# Fitting an antibody Fv to serine acetyltransferase

This site on a Bacillota serine acetyltransferase mixes exposed isoleucines with acidic, basic and amide side chains. A binder must cover the greasy surface without stranding polar groups that would otherwise be satisfied by water. Every structure and binding verdict here comes from computation, not experiment.

Target sequence: MGFNKIFYFLIKHRNNPLLGKLFTSLLKLLGLELPQSVILGKNVIFPHLGGNIVIHPDTIIGDNVNIYHGVTIGRADAHISREISKLKNIIIEDNVNLFAGAKILGKEDNLIVRSGTIVGANSVLLTSTQPNEIWVGIPAKKIGAR

Starting Fv: VH: QVQLQESGPGLVAPSQSLSITCTVSGFSLTAKAINWVRQPPGKGLEWLGMIVSDDYIKYNSALKSRLSISKDNSKSQVFLKMNSLHTDDTARYYCARRYQTALGYWGQGTTLTVSS VL: DIVLTQSPASLSASVGETVTITCRASGNIYYILAWYQQKQGKSPQLLVYSAANLMDGVPSRFSGSGSGTQYSLKINSLQPEDFGSYYCQHSISFLLTFGGGTKLEIK

Predicted starting complex, target first:
Amino acid sequence: MGFNKIFYFLIKHRNNPLLGKLFTSLLKLLGLELPQSVILGKNVIFPHLGGNIVIHPDTIIGDNVNIYHGVTIGRADAHISREISKLKNIIIEDNVNLFAGAKILGKEDNLIVRSGTIVGANSVLLTSTQPNEIWVGIPAKKIGAR
Amino acid sequence: QVQLQESGPGLVAPSQSLSITCTVSGFSLTAKAINWVRQPPGKGLEWLGMIVSDDYIKYNSALKSRLSISKDNSKSQVFLKMNSLHTDDTARYYCARRYQTALGYWGQGTTLTVSS
Amino acid sequence: DIVLTQSPASLSASVGETVTITCRASGNIYYILAWYQQKQGKSPQLLVYSAANLMDGVPSRFSGSGSGTQYSLKINSLQPEDFGSYYCQHSISFLLTFGGGTKLEIK
């Protein structure tokens, strides 16, 4: 059984009521922190499998999303408790590409990465985007459209 | 404590439009998705659509052309609007808040009767 | 689109009996299935999420199970308060779908 097949098997079965916690723990050992609460659309691909990927529990991910290694989807306010945090949801719409090491960090309200957005490698996105935009840098800025 | 409460017109003529309001308390509308579900008399549950926040909205594809969901965060209210009503739209209408992949918190529902 | 088929549509049982309600999906739903109870004149209440996780306060006589396309809700030793309607539901890609319901009546 190929490593790709094992990795995606764990993702697809992470909500198994008996074995789900084992599967999420194995995913974490493989470098993907993917909570059971995360909503995944169809054809969400991890082109380099795990590799220090962390996904916030209140994340919704649409269809045809690519998530490269080193991506963090999380809180910009991680120093305060989750109960006090003003971050609500992080939404990754359809056809988004999150390139290697990108950080998607919300601290207030919803952070929405609109459909077709590209977030460049090692970029730090702190605000919502519009459809089909290209964002790069630290902090990320819009540099174009597709 | 999470609470949801629906209010609507009760009785509407065919071909007219419906507007139902869901008023929430105990949580922020900016934080949680709100779903609309209806139940015709003696029938099952039918999902109508959902709104997460701002402009992120999904609809039941069979009803999409007639539905509109919106909200006013400052009033803690979500609105369901439906055009071109038929007698088949007679139902009890619920708003509900998501829990995990399911609907964990429900309003009491409001009955809409579509009759001439 | 995923279609959920519940069976039976109606079921009569006596207090103390054990019953099983079935929900069949038209495709693999990977444990993303919930069960609701609706008593006459009341709103639905969530009993089970993710196929087998009981909500707080739900009696242990309720159990959910299943995988792939076949899921079940089992109620051991029925109590008078368990009579009503039961619905299964799944969600994927932000869309929710309900089963047709099962009416559980006292014999």
């Amino acid at each position: 059984m190929g490593f790709n097949k094992i990795f995606y098997f764990l993702i697809k079965h992470r909500n198994n009521p008996l074995l789900g916690k084992l599967f999420t723990s194995l995913l974490k050992l493989l470098g993907l922190e993917l909570p059971q609460s995360v909503i995944l659309g169809k054809n969400v691909i991890f082109p380099h499998l795990g590799g220090n990927i962390v996904i916030h529990p209140d994340t919704i991910i649409g269809d045809n999303v690519n998530i490269y290694h080193g991506v963090t989807i999380g809180r910009a306010d991680a120093h305060i408790s989750r109960e006090i945090s003003k971050l609500k949801n992080i939404i990754i719409e359809d056809n988004v590409n999150l390139f290697a090491g990108a950080k998607i960090l919300g601290k207030e309200d919803n952070l929405i990465v609109r459909s077709g957005t590209i977030v460049g490698a090692n970029s730090v996105l702190l605000t919502s985007t519009q459809p089909n935009e290209i964002w790069v840098g630290i902090p990320a800025k819009k540099i174009g459209a597709r | 404590q999470v609470q949801l409460q629906e209010s609507g017109p009760g009785l509407v003529a065919p071909s007219q439009s419906l507007s139902i309001t869901c008023t929430v308390s105990g949580f922020s509308l900016t934080a949680k998705a709100i779903n609309w579900v209806r139940q015709p008399p003696g029938k099952g549950l039918e999902w109508l659509g959902m709104i997460v926040s701002d402009d992120y909205i999904k609809y039941n594809s069979a009803l999409k052309s007639r539905l509109s969901i919106s909200k006013d965060n400052s009033k803690s209210q979500v609105f369901l609007k439906m055009n071109s009503l038929h007698t088949d739209d007679t139902a009890r209408y619920y708003c509900a808040r998501r829990y995990q992949t399911a609907l964990g918190y429900w309003g009491q529902g409001t009955t809409l009767t579509v009759s001439s | 689109d995923i279609v959920l088929t519940q069976s039976p549509a109606s079921l009569s049982a006596s207090v103390g009996e054990t019953v099983t309600i079935t929900c069949r999906a038209s495709g693999n739903i990977y444990y993303i299935l919930a069960w609701y109870q609706q008593k006459q004149g009341k709103s639905p209440q969530l009993l089970v999420y993710s196929a087998a996780n009981l909500m707080d306060g739900v009696p242990s006589r309720f159990s959910g199970s299943g995988s792939g396309t076949q899921y079940s809700l089992k109620i051991n030793s029925l109590q008078p308060e368990d009579f009503g309607s039961y619905y299964c539901q799944h969600s994927i890609s932000f869309l929710l779908t309900f089963g047709g319901g099962t009416k559980l009546e006292i014999k």

Numbering is sequential along each chain. Binder residues are labelled heavy or light; unlabelled residues are the target's. Each candidate is built on, and compared with, the best design so far: the template.

Initially, heavy CDR-H1 and CDR-H2 lie along K88, N89, I91, E93 and N110. Light CDR-L1 covers the stretch from K12 to P17, and CDR-L3 reaches I39, I60 and D63.

## Heavy V52N/D55Q

Predicted binding after heavy V52N/D55Q is far worse than the template's. In CDR-H2, heavy V52 originally grazes N89, I91 and N110, and heavy D55 grazes R114. The candidate has no reliable placement, and those faint contacts do not explain so large a loss.

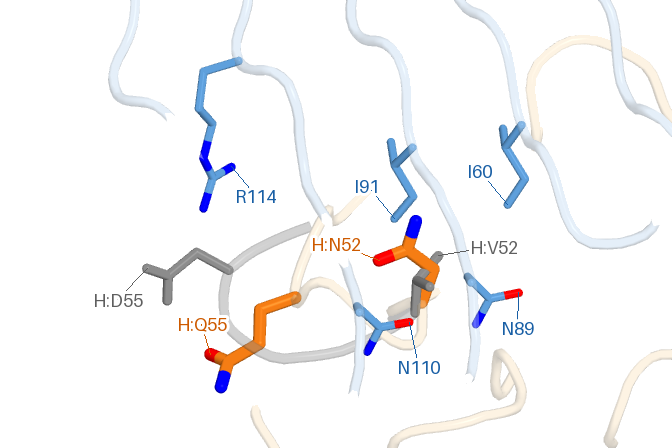
Heavy V52N/D55Q overlaid on the template's pose near I91 and R114, with old side chains gray, new ones orange and target residues blue. The close-ups each come from a single predicted structure, whose polar contacts are dashed; some don't hold up in repeat predictions, and the text doesn't count them.

## Heavy T30V/A31P with light I32V/F94T

With these four mutations, predicted binding stays put. Heavy positions 30 and 31 lose backbone hydrogen bonds to N110 and N89, and light T94 keeps I60 but releases I39. New contacts, including a salt bridge from heavy K32 to D58, may compensate. The template is unchanged.

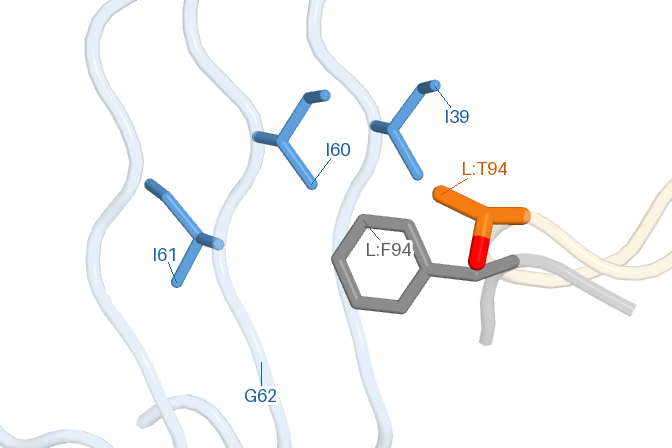
Light F94T beside I39 and I60.

## Heavy S53V

Heavy S53V is expected to leave the binder holding the target more tightly. The CDR-H2 serine only brushes N110, whereas valine rests against both N110 and I91, plausibly shielding the isoleucine from water. Hydrogen bonds to K88 and D94 also appear elsewhere. This becomes the template.

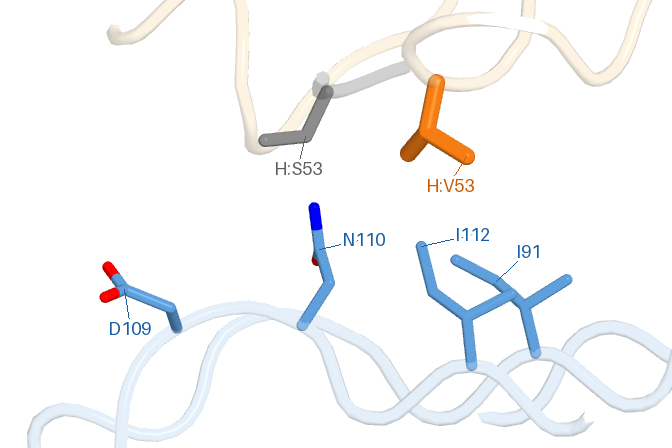
Heavy S53V near I91, N110 and I112.

## Heavy Y56F/R98S

Calculations indicate that heavy Y56F/R98S is neutral toward complex formation. Without its hydroxyl, the heavy 56 ring gives up D94 and E93 and lies against I60 and I91. In CDR-H3, serine loses the arginine's contact with I39. Gain and loss may cancel, and neither mutation is kept.

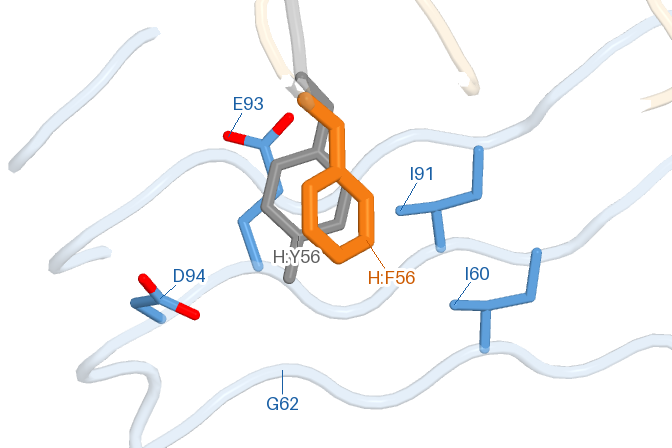
Heavy Y56F among I60, I91, E93 and D94.

## Light I92E/F94H

Computed binding after light I92E/F94H is better than the template's. In CDR-L3, histidine covers less nonpolar surface than phenylalanine, but retains I39 and hydrogen-bonds to the I61 backbone. Glutamate just reaches K42, where isoleucine had no lasting partner. A better polar match may explain the gain, and both carry forward.

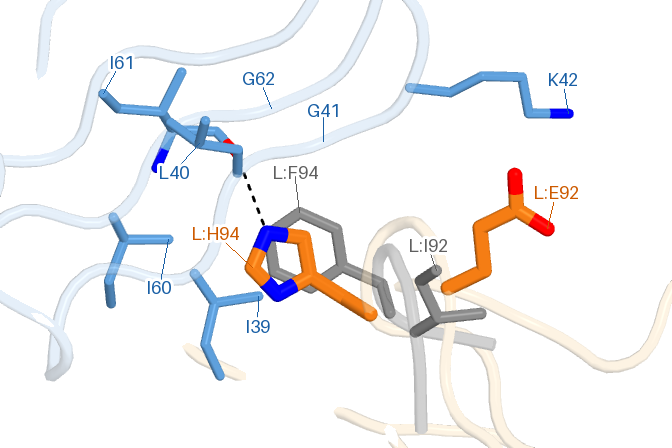
Light I92E/F94H near I39, K42 and I61.

## Light I32T

On light I32T, predicted binding goes down. This CDR-L1 isoleucine leans against N15, while threonine makes no lasting target contact. The smaller, more polar side chain presumably leaves that surface uncovered.

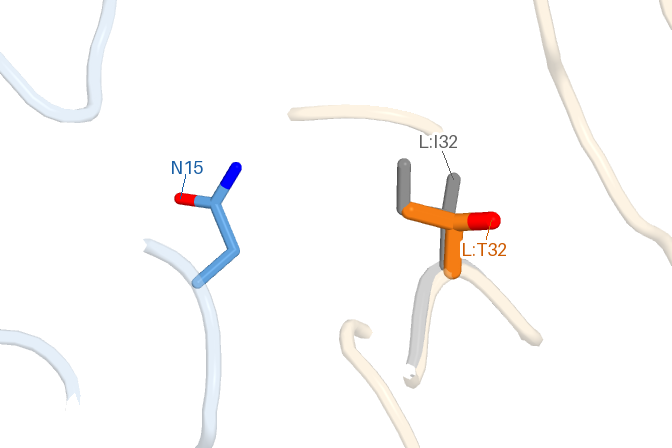
Light I32T beside N15.

## Heavy D55S

Heavy D55S probably tightens binding in the model. Aspartate forms a salt bridge with R114 but sits near the like-charged E93. Neutral serine hydrogen-bonds to both, suggesting that relieving repulsion is worth more than the salt bridge. The mutation joins the template.

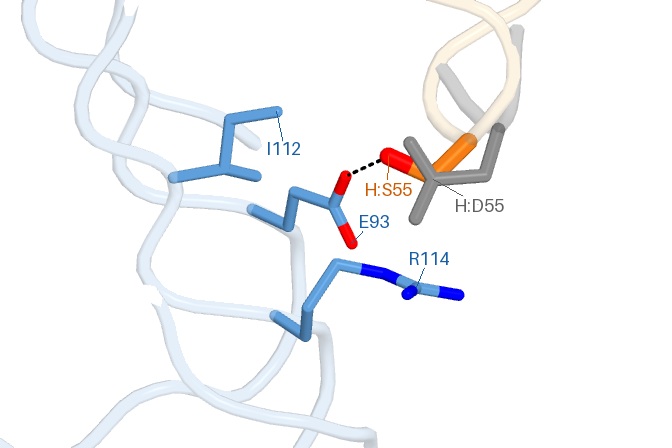
Heavy D55S with E93 and R114.

## Heavy A31D with light Y31Q/A52T/S93A

Calculations indicate that this combination strongly disfavors complex formation. In the template, heavy A31 contacts K88 and N89, light Y31 spans N15 to P17, light A52 touches P17, and light S93 hydrogen-bonds to D63. The candidate cannot be placed with confidence, and no single mutation can be blamed.

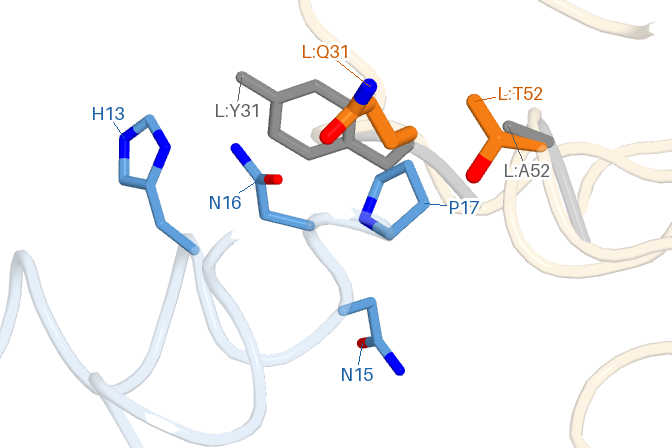
Light Y31Q/A52T overlaid on the template's pose near N15, N16 and P17.

## Heavy K32R/S55R with light E92D/S93A

Modelled binding after these mutations is much worse than the template's, and the pose shifts. Heavy R55 reaches S128 but loses E93 and brings positive charge close to R114. Light D92 leaves K42, light A93 cannot hydrogen-bond to D63, and heavy position 32 still only skims N89. Repulsion and lost contacts may both contribute.

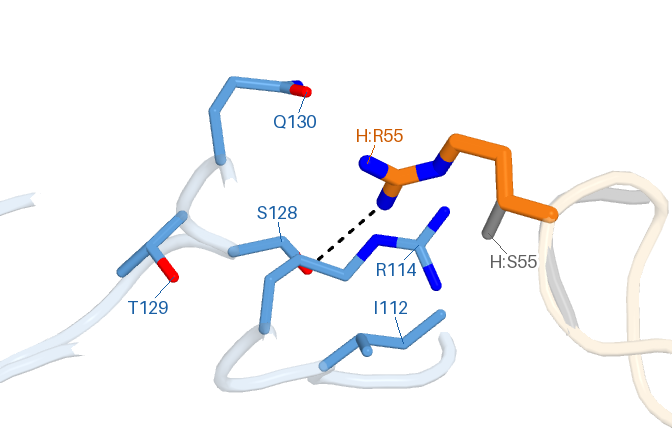
Heavy S55R near R114 and S128, with the old binder overlaid on the new pose.

## Heavy Y56R

With heavy Y56R, predicted binding drops sharply. Tyrosine lies against E93 and D94 and hydrogen-bonds to the latter. Arginine looks like a natural partner for those acids, yet no dependable pose emerges. The ring's shape may matter more than complementary charge.

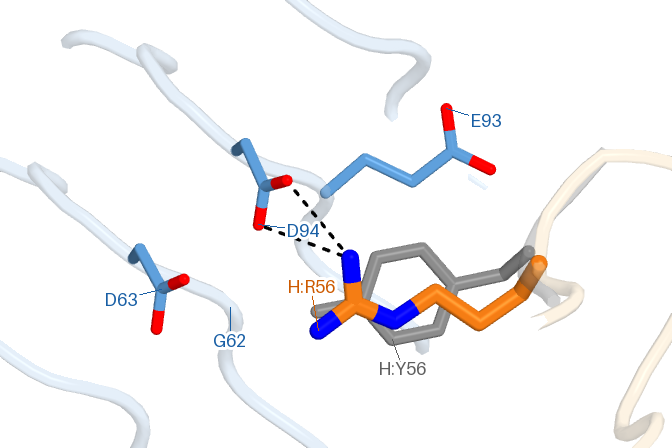
Heavy Y56R near D63, E93 and D94.

## Heavy T30S/A33I/Y56F/Q100E

Together, these mutations are expected to strengthen the binder's grip. Heavy F56 trades the D94 hydrogen bond for a seat across I60, I61, G62, I91 and E93. Heavy I33 reaches I60, which alanine did not, and heavy V52 joins it. Heavy S30 hydrogen-bonds to K88, while heavy E100 loses a faint touch on I39.

The hydrophobic cluster is a plausible cause, though no mutation is isolated, and heavy Y56F earlier brought no net gain alongside heavy R98S. All four enter the template.

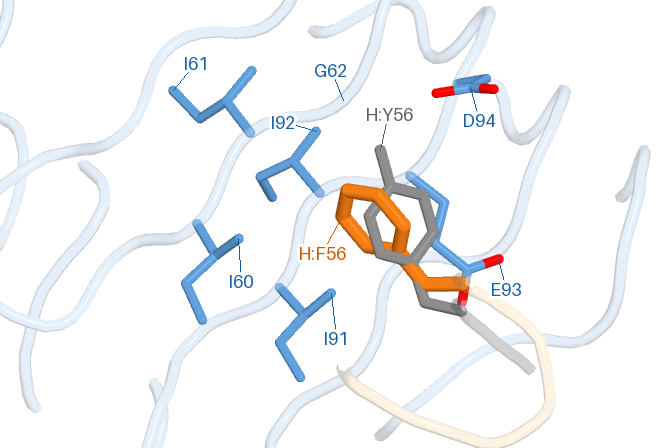
Heavy Y56F among I60, I61, G62, I91 and E93.

## Heavy F56N with light H94D

Calculations indicate that this pair heavily disfavors the complex. Asparagine only brushes I91 and E93, and heavy I33 and V52 lose I60. Light D94 gives up histidine's I39 and I61 contacts and approaches the like-charged D63. A new salt bridge from light E92 to K42 apparently cannot compensate.

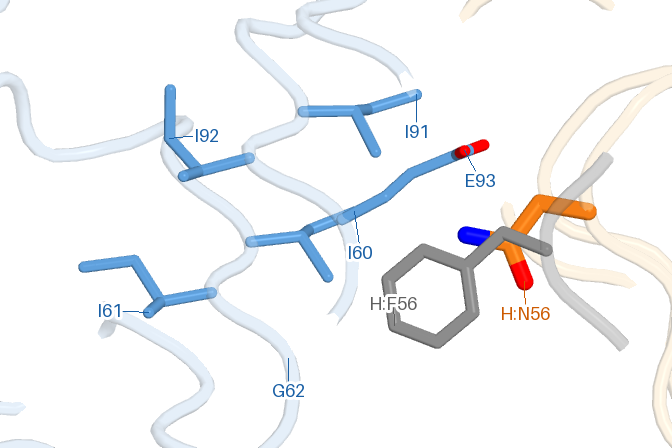
Heavy F56N near I60, I91 and E93.

## Heavy A31G/S55D/F56Y with light Y31H

Predicted binding after these mutations falls far below the template's. Heavy D55 restores both the R114 salt bridge and the unfavorable approach to E93. Heavy Y56 regains D94 but leaves the isoleucines, heavy G31 loses its hold on K88 and N89, and light H31 lacks the N16 hydrogen bond. These losses may add up.

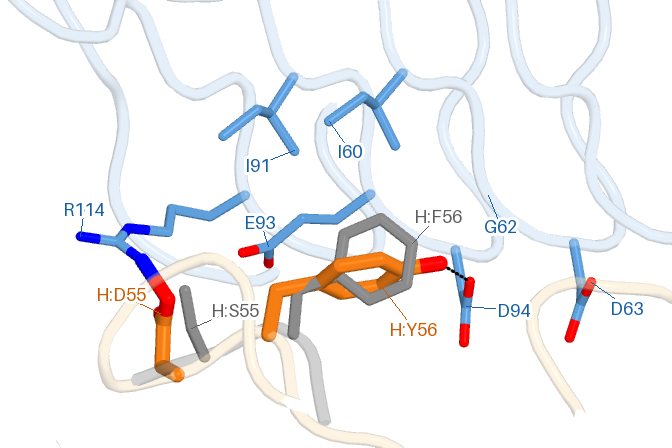
Heavy S55D/F56Y near I60, E93, D94 and R114.

## Heavy S30W with light A52T/N53G/S93P

Here, computed binding goes down steeply, and the pose is uncertain. In the template, heavy S30 hydrogen-bonds to K88 and N110, light S93 bonds to the L40 backbone, and light A52 and, faintly, light N53 meet P17. Bulky tryptophan or rigid proline could disturb these loops, but their effects cannot be separated.

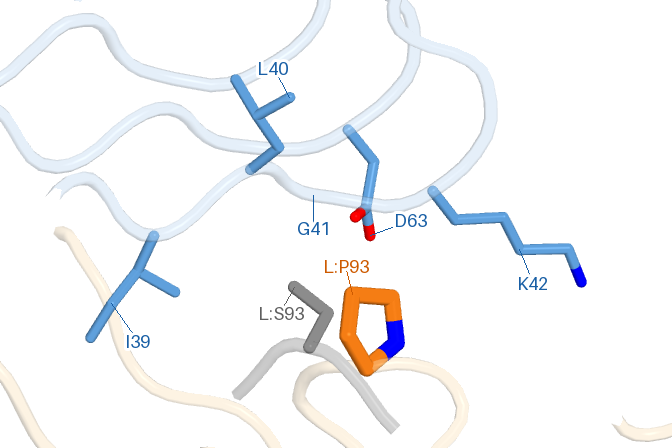
Light S93P near L40, G41 and K42.

## Heavy F56E

Heavy F56E probably leaves modelled binding far weaker, with no trustworthy pose. A carboxylate replaces the ring that covers I60 and I91. It would likely be costly to bury there, especially beside E93.

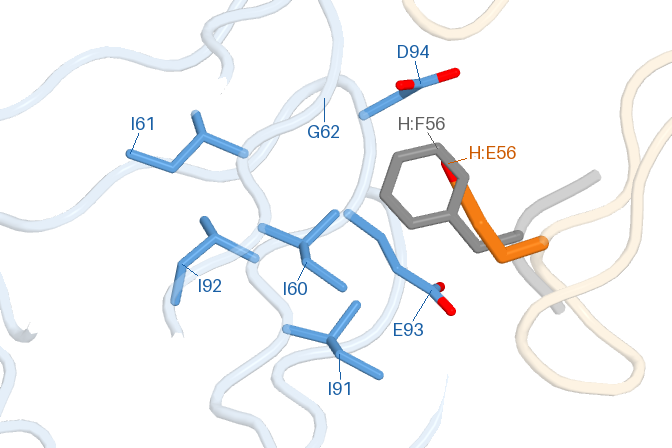
Heavy F56E near I60, I91, E93 and D94.

## Heavy F56A

Calculations indicate that heavy F56A greatly disfavors complex formation. Of the ring's partners, alanine retains only a trace of E93, and heavy V52 also loses I91. Since alanine adds no charge, the missing aromatic bulk seems enough to explain the loss.

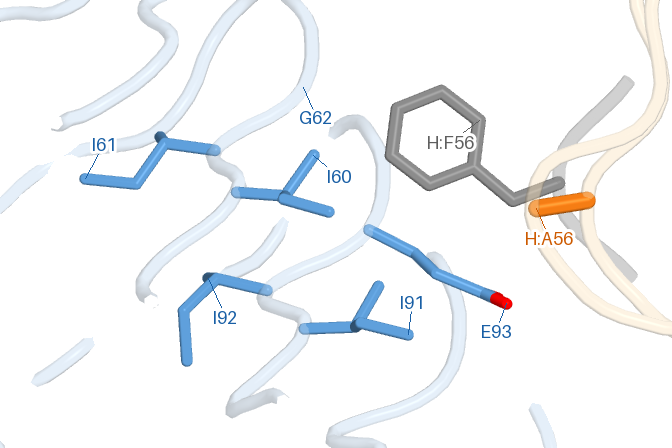
Heavy F56A near I60, I91 and E93.

## Light Y31I

Predicted binding after light Y31I is worse than the template's. Isoleucine still lies against N16 and P17 but cannot make tyrosine's hydrogen bond to N16, and light I32 slips off N15. Nonpolar contact alone appears insufficient here.

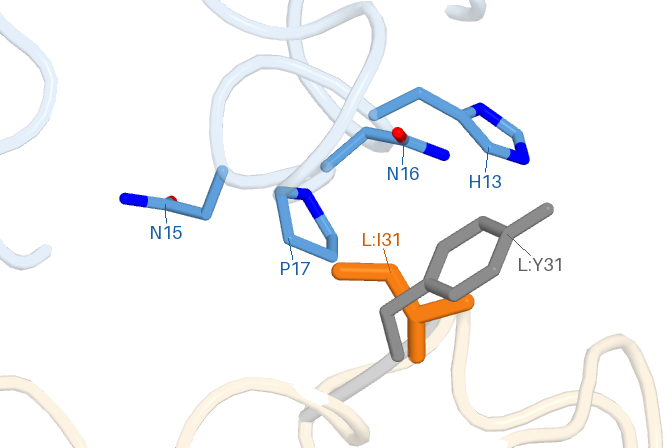
Light Y31I beside N15, N16 and P17.

## What this target wants

The best design carries heavy T30S/A33I/S53V/D55S/Y56F/Q100E and light I92E/F94H. Its interface is confidently modelled, and its predicted binding is far better than at the start.

Final Fv: VH: QVQLQESGPGLVAPSQSLSITCTVSGFSLSAKIINWVRQPPGKGLEWLGMIVVDSFIKYNSALKSRLSISKDNSKSQVFLKMNSLHTDDTARYYCARRYETALGYWGQGTTLTVSS VL: DIVLTQSPASLSASVGETVTITCRASGNIYYILAWYQQKQGKSPQLLVYSAANLMDGVPSRFSGSGSGTQYSLKINSLQPEDFGSYYCQHSESHLLTFGGGTKLEIK

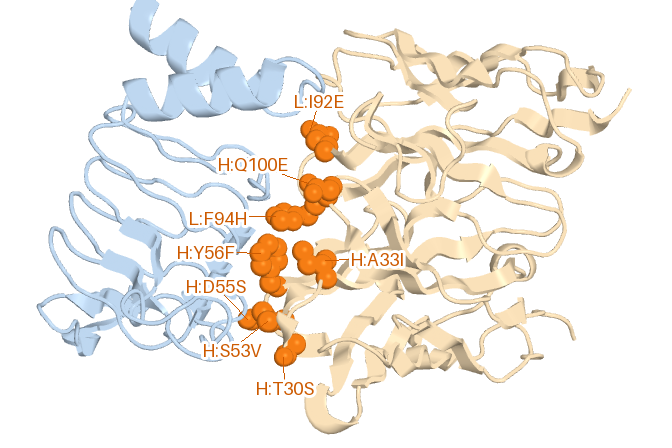
The final complex, with the target pale blue, the binder pale orange and side chains that differ from the start as orange spheres.

The predictions favor a hydrophobic center over I60, I91 and I112: an aromatic ring at heavy 56, phenylalanine in this setting, supported by aliphatic side chains at heavy 33, 52 and 53.

Around it, they favor well-placed polar groups. A small, neutral hydroxyl at heavy 55 serves both E93 and R114. Heavy S28 and S30 hydrogen-bond to K88, and heavy K58 pairs with D63 and D94. On the light chain, tyrosine at 31 suits N16 and P17, and isoleucine at 32 covers N15. Light E92, S93 and H94 fit the surface from I39 to K42 and the I61 backbone, though none is tested alone.

The predictions argue against small or charged residues at heavy 56, charge at heavy 55, threonine at light 32, and giving up the hydrogen-bonding ring at light 31.